# Nanobody mutations against a Bet v I/Major latex protein domain

The target was a Bet v I/Major latex protein domain-containing protein from Fabaceae.

Target sequence: MAVLTFTDETTSTVAPAKLFKALVLDVDTIVPKVIPVFKSVEIVEGNGIAVGTVKKITINEGGEDKYVLHKIDAIDEANFGYNYSIIGGVGLPDSVEKILFETKLIAGPDGGSIAKLTVHFHLKGDAKPTEAELKEGKEKG

Starting nanobody (VHH), numbered sequentially rather than by an antibody scheme: QLQLVESGGGLVQAGGSMRLSCAASRNIGYYASGWHRQAPGKQRELVAKIGGREIDYADSVKGRFTISRDNTKNTVYLQMNSLKVEDTAVYYCAALKVFGLREYWGQGTQVTVSS

Predicted complex (target, then binder):
């Protein structure tokens, strides 16, 4: 049905290959250690970084455990592309079927990276998410 | 999308102390946070980082600087003690959103240590 699309671009001083390895290939080891709200990552379908893998990510927000379901949609190691989606849990409004995140790293100045992000909210019907729901979905991605 | 605003910089005598603050526009608990600095003519370098379980410091500041986080104020702090002239730099707050590979930076605050 309808899709709402948002874009963002940021930079990093870390080269694309190194950043991709740390934050895509090794993310399950790194995230629970370095992100305060993240408690655990559990693979509920698939394996590792294989396309189609579904991960249950448990977070503690305000003393309450909650979860998000992330699905790996595409990995392009050669071009540092990584697409994943929220398919369940907190951050996914009832009016939204899934939230797709398309990310890509390209060479930036001084040996760093430019990170490009596109976010798609795939709507179930005619109802639209509120601004608060959009912000929540982006935050949980 | 995340906005980071540093404050607390200025001029201080060697041996003195200063506390930097980094106010975030969103829940800092979703980010890996840190402080970096860039002295004139040098590359930006990591000073301190704070995650959920780990705090790390550059060797050059270990024992003198302390990073901390106040989740109720969405603020990250850098307490700098026993300051040296070599600590003179622009100090930047940084936050990394691991999913989506997004790294956000503040505009920087100048710290000048005079002898």
């Amino acid at each position: 049905m309808a899709v709402l699309t948002f874009t963002d671009e940021t930079t990093s001083t870390v080269a694309p290959a190194k950043l991709f390895k740390a934050l895509v290939l090794d993310v399950d080891t790194i995230v629970p250690k370095v992100i305060p709200v993240f408690k655990s990552v559990e693979i509920v379908e698939g394996n590792g970084i294989a396309v189609g893998t579904v991960k249950k990510i448990t977070i503690n927000e305000g003393g309450e455990d909650k979860y998000v379901l992330h699905k790996i949609d595409a990995i392009d190691e050669a071009n540092f592309g990584y697409n994943y989606s929220i398919i369940g849990g907190v951050g996914l409004p009832d009016s939204v079927e899934k939230i797709l995140f398309e990310t890509k790293l390209i060479a930036g100045p001084d040996g760093g990276s430019i990170a490009k992000l596109t976010v798609h909210f795939h709507l179930k019907g005619d109802a639209k998410p509120t601004e608060a729901e959009l912000k929540e979905g982006k935050e949980k991605g | 999308q995340l906005q980071l605003v540093e404050s607390g910089g200025g001029l201080v005598q060697a041996g003195g102390s200063m506390r930097l603050s980094c106010a975030a526009s969103r829940n800092i608990g979703y980010y890996a946070s840190g402080w970096h600095r860039q002295a004139p003519g040098k590359q930006r370098e990591l000073v301190a980082k704070i995650g959920g379980r780990e705090i790390d410091y550059a060797d050059s500041v270990k024992g003198r600087f302390t990073i901390s986080r106040d989740n109720t104020k969405n603020t990250v702090y850098l307490q700098m003690n026993s300051l040296k002239v070599e600590d003179t730099a622009v100090y930047y707050c940084a936050a990394l959103k691991v999913f989506g590979l997004r790294e956000y930076w503040g505009q920087g605050t100048q710290v000048t240590v005079s002898s």

All structures and effects on binding described here were computed, and none was measured.

## 1. Y104F

Y104F, in CDR3, was predicted to leave binding about the same, so the starting nanobody remained the reference. The tyrosine had hydrogen-bonded to target D8 and rested against target T10, while phenylalanine, lacking the hydroxyl, made no lasting contact. Those interactions therefore appeared dispensable.

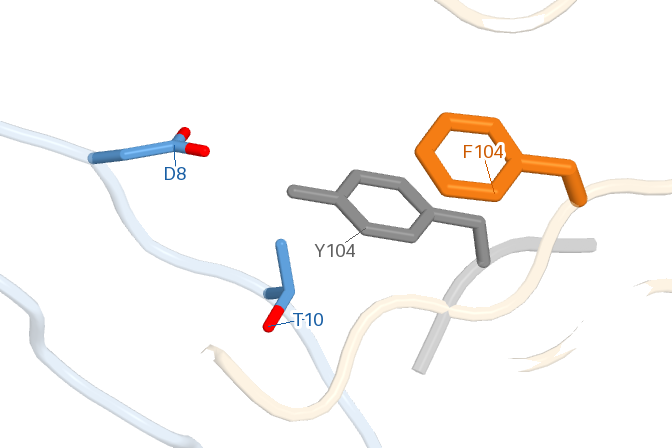
Y104F, with the old side chain in gray, the new one in orange and target D8 and T10 in blue. These views use one predicted model apiece and draw its polar contacts as dashes; some don't hold up in repeat predictions, and the text doesn't count them.

## 2. Y30E+A32V+Y104W

Y30E+A32V+Y104W was predicted to weaken binding. In CDR1, Y30 had lain against target V37, I59, E61, E139 and K140, hydrogen-bonding to E61 and K140, and binder A32 had touched target V34. The variant could not be placed reliably. Trading a ring for a negative charge near target glutamates was a plausible cause, although no mutation was isolated.

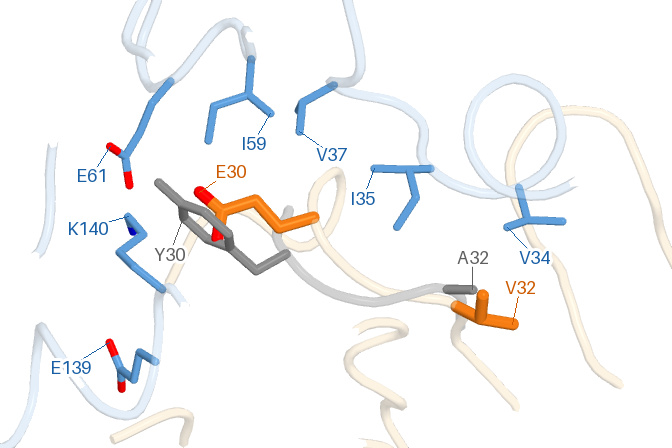
Y30E and A32V with target V34, V37, I59, E61, E139 and K140.

## 3. Y31N+V98K+F99Y

Predicted binding weakened sharply with Y31N+V98K+F99Y. In CDR3, V98 had sat against target L23, V31 and I35, and binder F99 among target V27, V31, I57, H70, Y84 and G141. Binder Y31 had been peripheral. The new complex was uncertain, but a charged lysine probably suited that hydrophobic surface poorly.

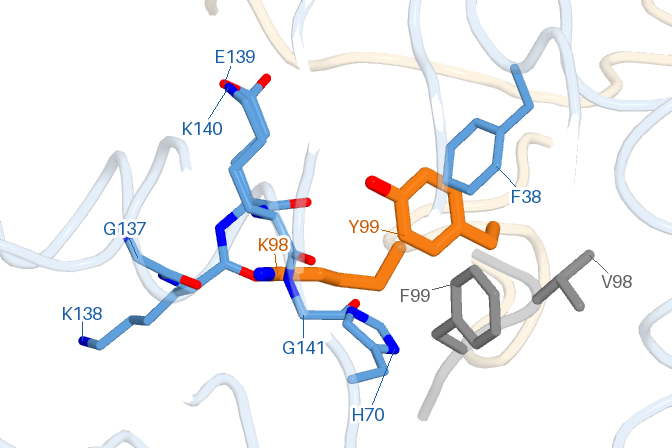
V98K and F99Y laid onto the reference pose, near target F38, H70, K138 and G141.

## 4. Y31G+L96T

Y31G+L96T was predicted to weaken binding greatly. Binder Y31 had only grazed target V34, I35 and P36, and L96 in CDR3 had touched target L23. No dependable pose emerged, and these modest contacts did not explain so large a loss. Glycine may have made CDR1 too flexible.

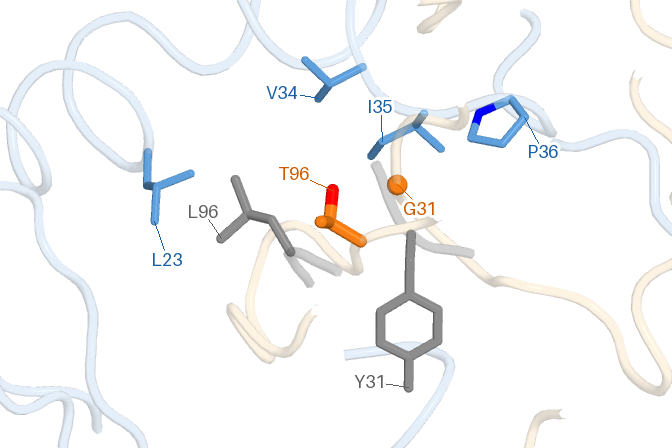
Y31G and L96T beside target L23, V34, I35 and P36.

## 5. Y30N

On its own, Y30N was predicted to weaken binding, and the binder's placement became uncertain. Asparagine can form hydrogen bonds, but it probably lacked the reach to engage target E61 and K140 and the flat surface to cover target V37 and I59.

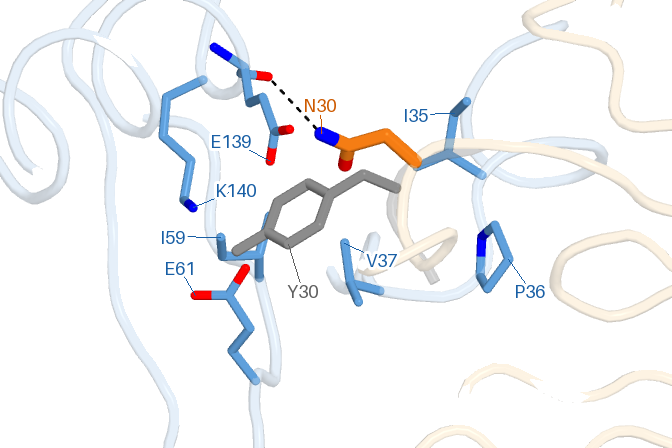
Y30N among target V37, I59, E61, E139 and K140.

## 6. Y31P+V98A+G100E

With Y31P+V98A+G100E, modelled binding became much weaker. Binder V98 had supplied hydrophobic contact with target L23, V31 and I35, and the backbone of binder G100 had hydrogen-bonded to target Y84. Without a trustworthy structure, the cause stayed open: alanine may have left a gap, glutamate may have crowded the CDR3 tip, or proline may have distorted CDR1.

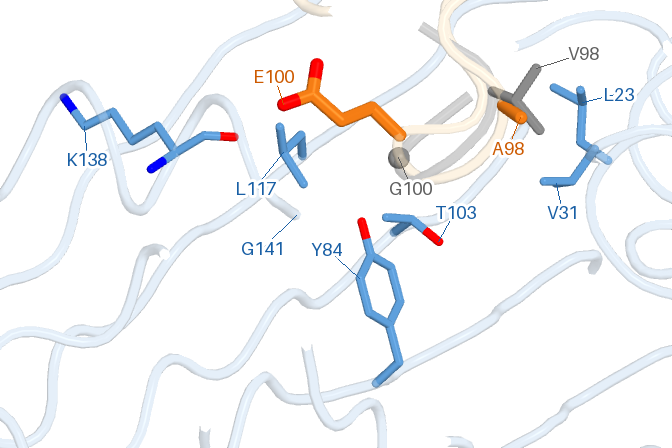
V98A and G100E with target L23, V31, Y84, T103 and L117.

## 7. N27S+A32V+L96N

N27S+A32V+L96N made little difference to predicted binding and was not kept. Binder position 27 stayed marginal, V32 met target V34 as alanine had, and binder N96 lost leucine's contact with target L23. Elsewhere, binder G52 gained a backbone hydrogen bond to target V34 and binder F99 reached target S12 and L19, while binder K97 lost its bonds to target E139 and G141. Gains and losses may have cancelled.

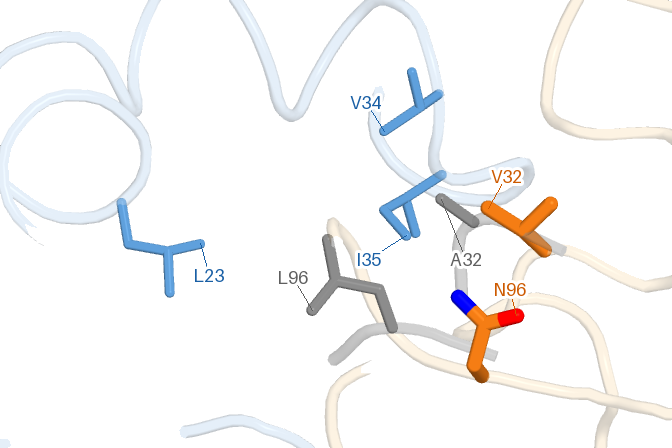
A32V and L96N next to target L23, V34 and I35.

## 8. Y31L+G52W+V98L

The prediction for Y31L+G52W+V98L was weaker binding. G52 in CDR2 had formed a main-chain hydrogen bond with the backbone of target K33, a close approach that may leave no room for tryptophan. The variant had no well-defined pose, and the effects of the two leucines could not be separated out.

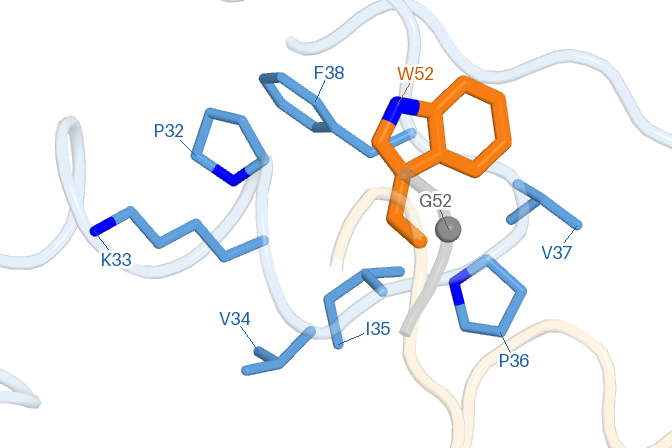
G52W against the target stretch from P32 to F38.

## 9. G51M

G51M, in CDR2, was predicted to weaken binding. The glycine had only brushed target K33, V34 and P36, and the methionine variant could not be positioned with confidence. Glycine's value here may have come from its small size or backbone freedom.

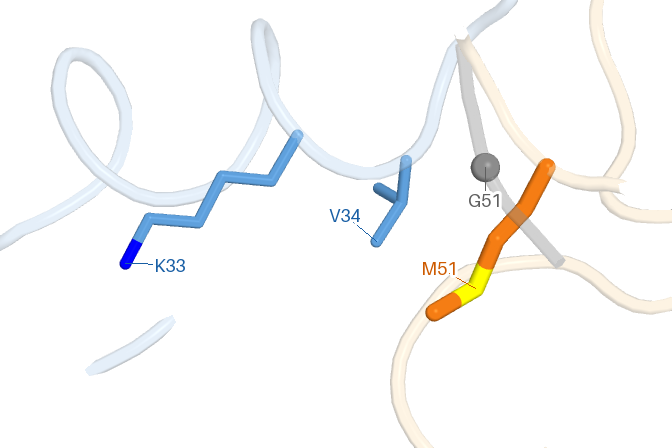
G51M beside target K33 and V34.

## 10. F99P

F99P, in CDR3, was predicted to strengthen binding, and this design became the reference. Of phenylalanine's broad contacts, including target V27, V31, I57 and H70, proline retained only target Y84. Binder L101 traded target V24 for L19, and the bond from binder G100 to target Y84 disappeared. The contacts did not explain the gain; proline may have stiffened the loop in a useful shape.

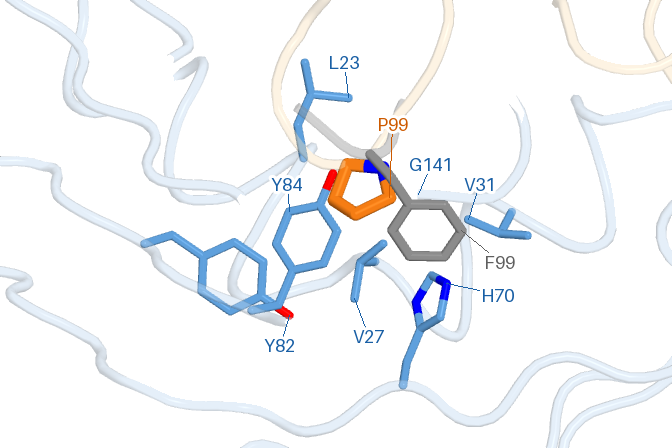
F99P with target V27, V31, H70, Y84 and G141.

## 11. V98L

Predicted binding was essentially unchanged by V98L, which was not adopted. In the new reference, valine touched target L23. Leucine kept that contact and extended to target V31, while binder L101 lost target L19. This helical surface seemed to accept either aliphatic side chain.

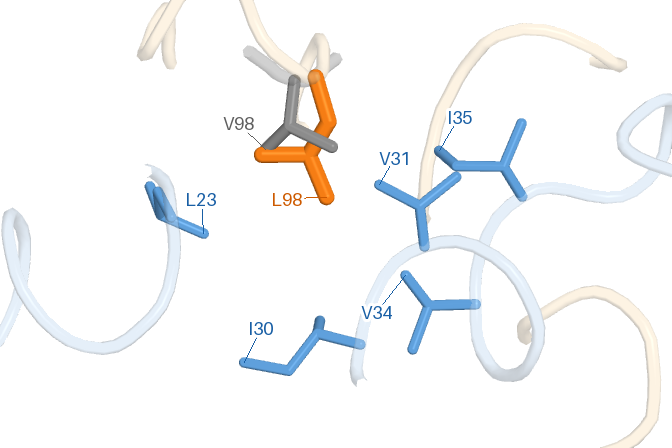
V98L among target L23, I30, V31, V34 and I35.

## 12. R26A+G51K

R26A+G51K was predicted to weaken binding. In CDR1, R26 had leaned on target K135 despite their like charges, and alanine removed both the repulsion and the contact. Binder K51 lay against target K33 and V34, while binder A32 lost its hold on that valine. New contacts elsewhere did not compensate. As with G51M, bulk at position 51 may have been unwelcome, here with a positive charge beside a target lysine.

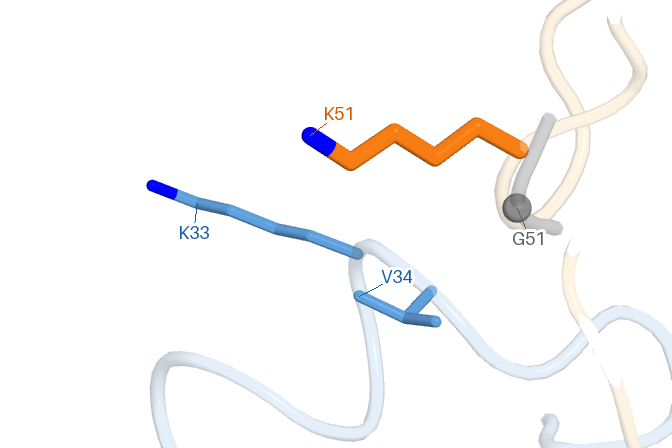
G51K next to target K33 and V34.

## 13. R26Q+L96V

Modelled binding strengthened with R26Q+L96V, and both mutations joined F99P in the reference. Binder Q26 kept the contact with target K135 without arginine's charge. At binder position 96, leucine had by then only skimmed target I35, and valine made no persistent contact. Relief of repulsion was a reasonable explanation, but neither mutation was tested alone.

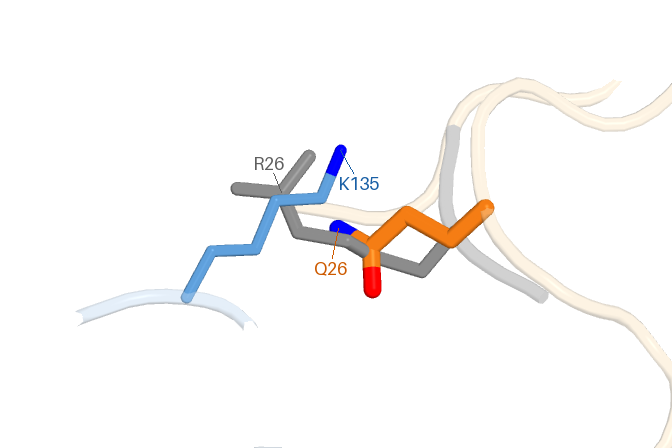
R26Q alongside target K135.

## 14. P99N+G100E

P99N+G100E was predicted to weaken binding. In this reference, binder P99 touched target V34, and the backbone of binder G100 bonded to target S12. Asparagine instead hydrogen-bonded to target Y84 and G141, and glutamate lay against target L117. Losing proline's rigidity, or placing a charge against a leucine, may have outweighed the added contacts.

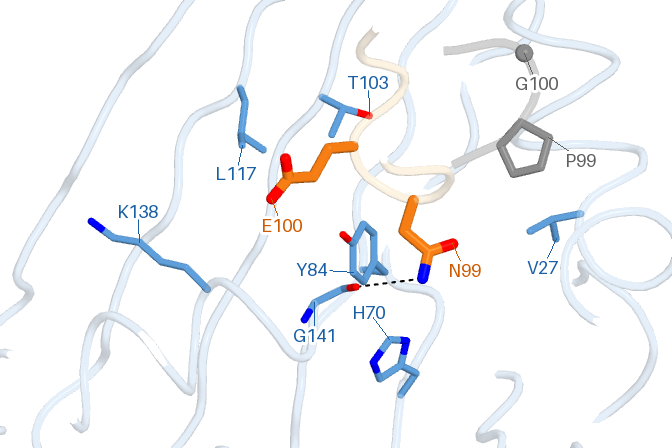
P99N and G100E near target Y84, L117 and G141, with the old binder laid onto the new pose.

## 15. Y30H+K97I

Y30H+K97I greatly weakened predicted binding. Binder Y30 had hydrogen-bonded to target E61 and K140, and K97 in CDR3 to the backbone of target E139. No reliable arrangement was found for the variant. Histidine is shorter than tyrosine and isoleucine's side chain cannot donate a hydrogen bond, so both attachments may have suffered.

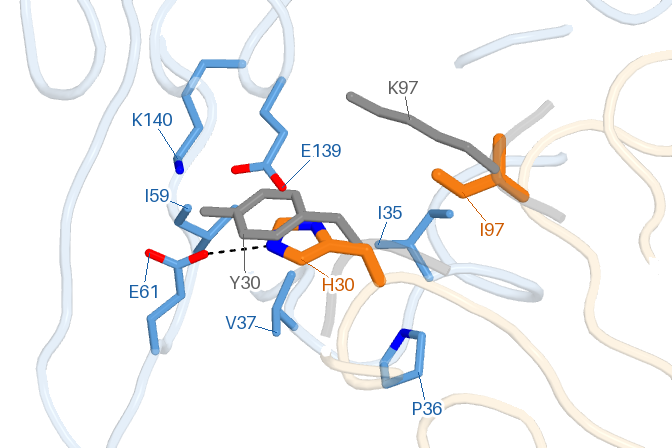
Y30H and K97I with target V37, I59, E61, E139 and K140.

## 16. R53Q+P99F+R102T

Much weaker binding was predicted for R53Q+P99F+R102T. In CDR2, Q53 gained a backbone bond with target K33, and the restored binder F99 again met target V27, V31, Y84 and G141. Binder T102 kept arginine's contact with target T10 but lost its salt bridge to target D8 and its bond to the target E9 backbone. That loss and the removal of proline could both have contributed.

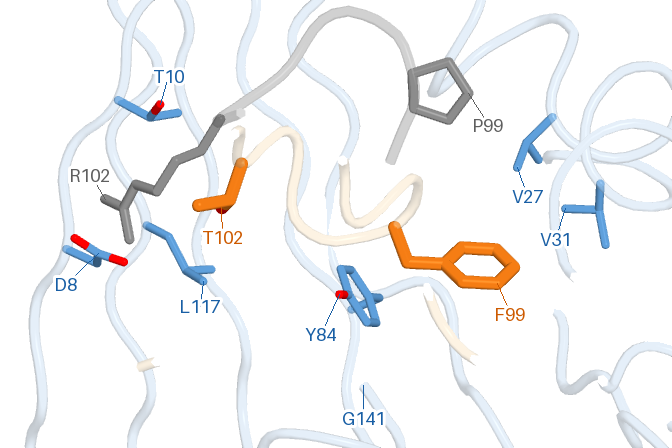
P99F and R102T near target D8, T10, V27, V31 and Y84, with the old binder laid onto the new pose.

## 17. V96F+K97R+V98L

V96F+K97R+V98L was predicted to strengthen binding and became the reference. Binder F96 reached target V34, where valine had made no stable contact. Binder R97 kept lysine's bond to the target E139 backbone and added G141, and binder L98 touched target I30 as well as L23. Nearby, binder G100 bonded to target Y84, and binder R102 to the backbone of target K138 and G141. Since V98L alone had been neutral earlier, the gain probably involved the other mutations or their combination.

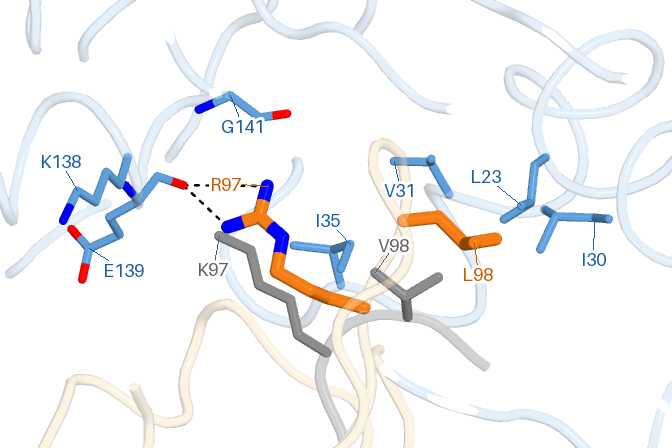
K97R and V98L with target L23, I30, E139 and G141.

## 18. E54D+R97N+L98V

E54D+R97N+L98V was predicted to weaken binding severely. In CDR2, E54 had rested on target K33, which aspartate hardly reached. Binder N97 lost the bonds to target E139 and G141, binder V98 lost target I30, and the CDR3 tip let go of target Y84. Each mutation shortened a side chain, suggesting that reach mattered, though their shares were unresolved.

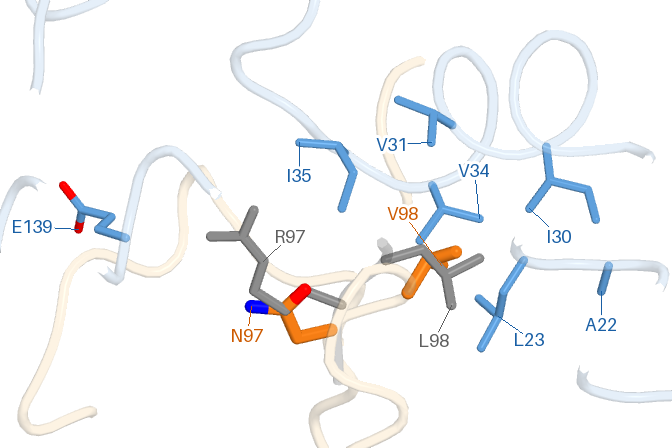
R97N and L98V with target L23, I30, V34 and E139.

## The final design and what the predictions favored

Design 17 was the best overall, with far stronger predicted binding than the start and a confidently modelled interface. Relative to the starting nanobody, it carried R26Q+L96F+K97R+V98L+F99P.

Final sequence: QLQLVESGGGLVQAGGSMRLSCAASQNIGYYASGWHRQAPGKQRELVAKIGGREIDYADSVKGRFTISRDNTKNTVYLQMNSLKVEDTAVYYCAAFRLPGLREYWGQGTQVTVSS

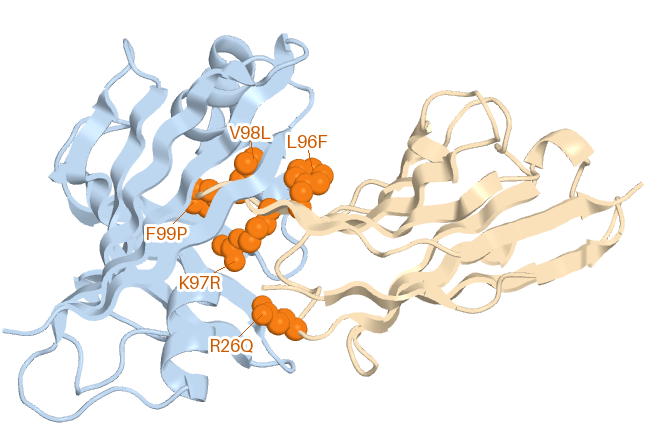
The final complex, with the target in pale blue, the binder in pale orange and side chains that differ from the start as orange spheres.

In CDR1, the predictions favored tyrosine at position 30, covering target V37 and I59 while hydrogen-bonding to target E61 and K140. Neutral glutamine at binder position 26, beside target K135, was part of a favorable pair. Binder G29, A32 and G52 held target V37, V34 and K33, respectively, through backbone bonds, and glycine remained the preferred residue at binder positions 51 and 52.

In CDR3, the favored combination had an aromatic residue at 96 against target V34, a long hydrogen-bond donor at 97 for the backbone of target E139 and G141, and an aliphatic residue at 98 against target L23. Proline at binder position 99, beside target Y84, was the only mutation to strengthen predicted binding on its own. The loop continued with G100, a hydrophobic L101 and a hydrogen-bonding R102, while position 104 tolerated phenylalanine.

The predictions argued against replacing binder Y30 or adding bulk at binder position 51. On evidence from combined mutations only, they also disfavored replacing binder Y31 or R102, bulk at 52, shorter side chains at 97, lysine or alanine at 98, and glutamate at 100. Extra contacts alone were a poor guide, as phenylalanine at 99 touched more of the target than proline yet gave weaker predicted binding.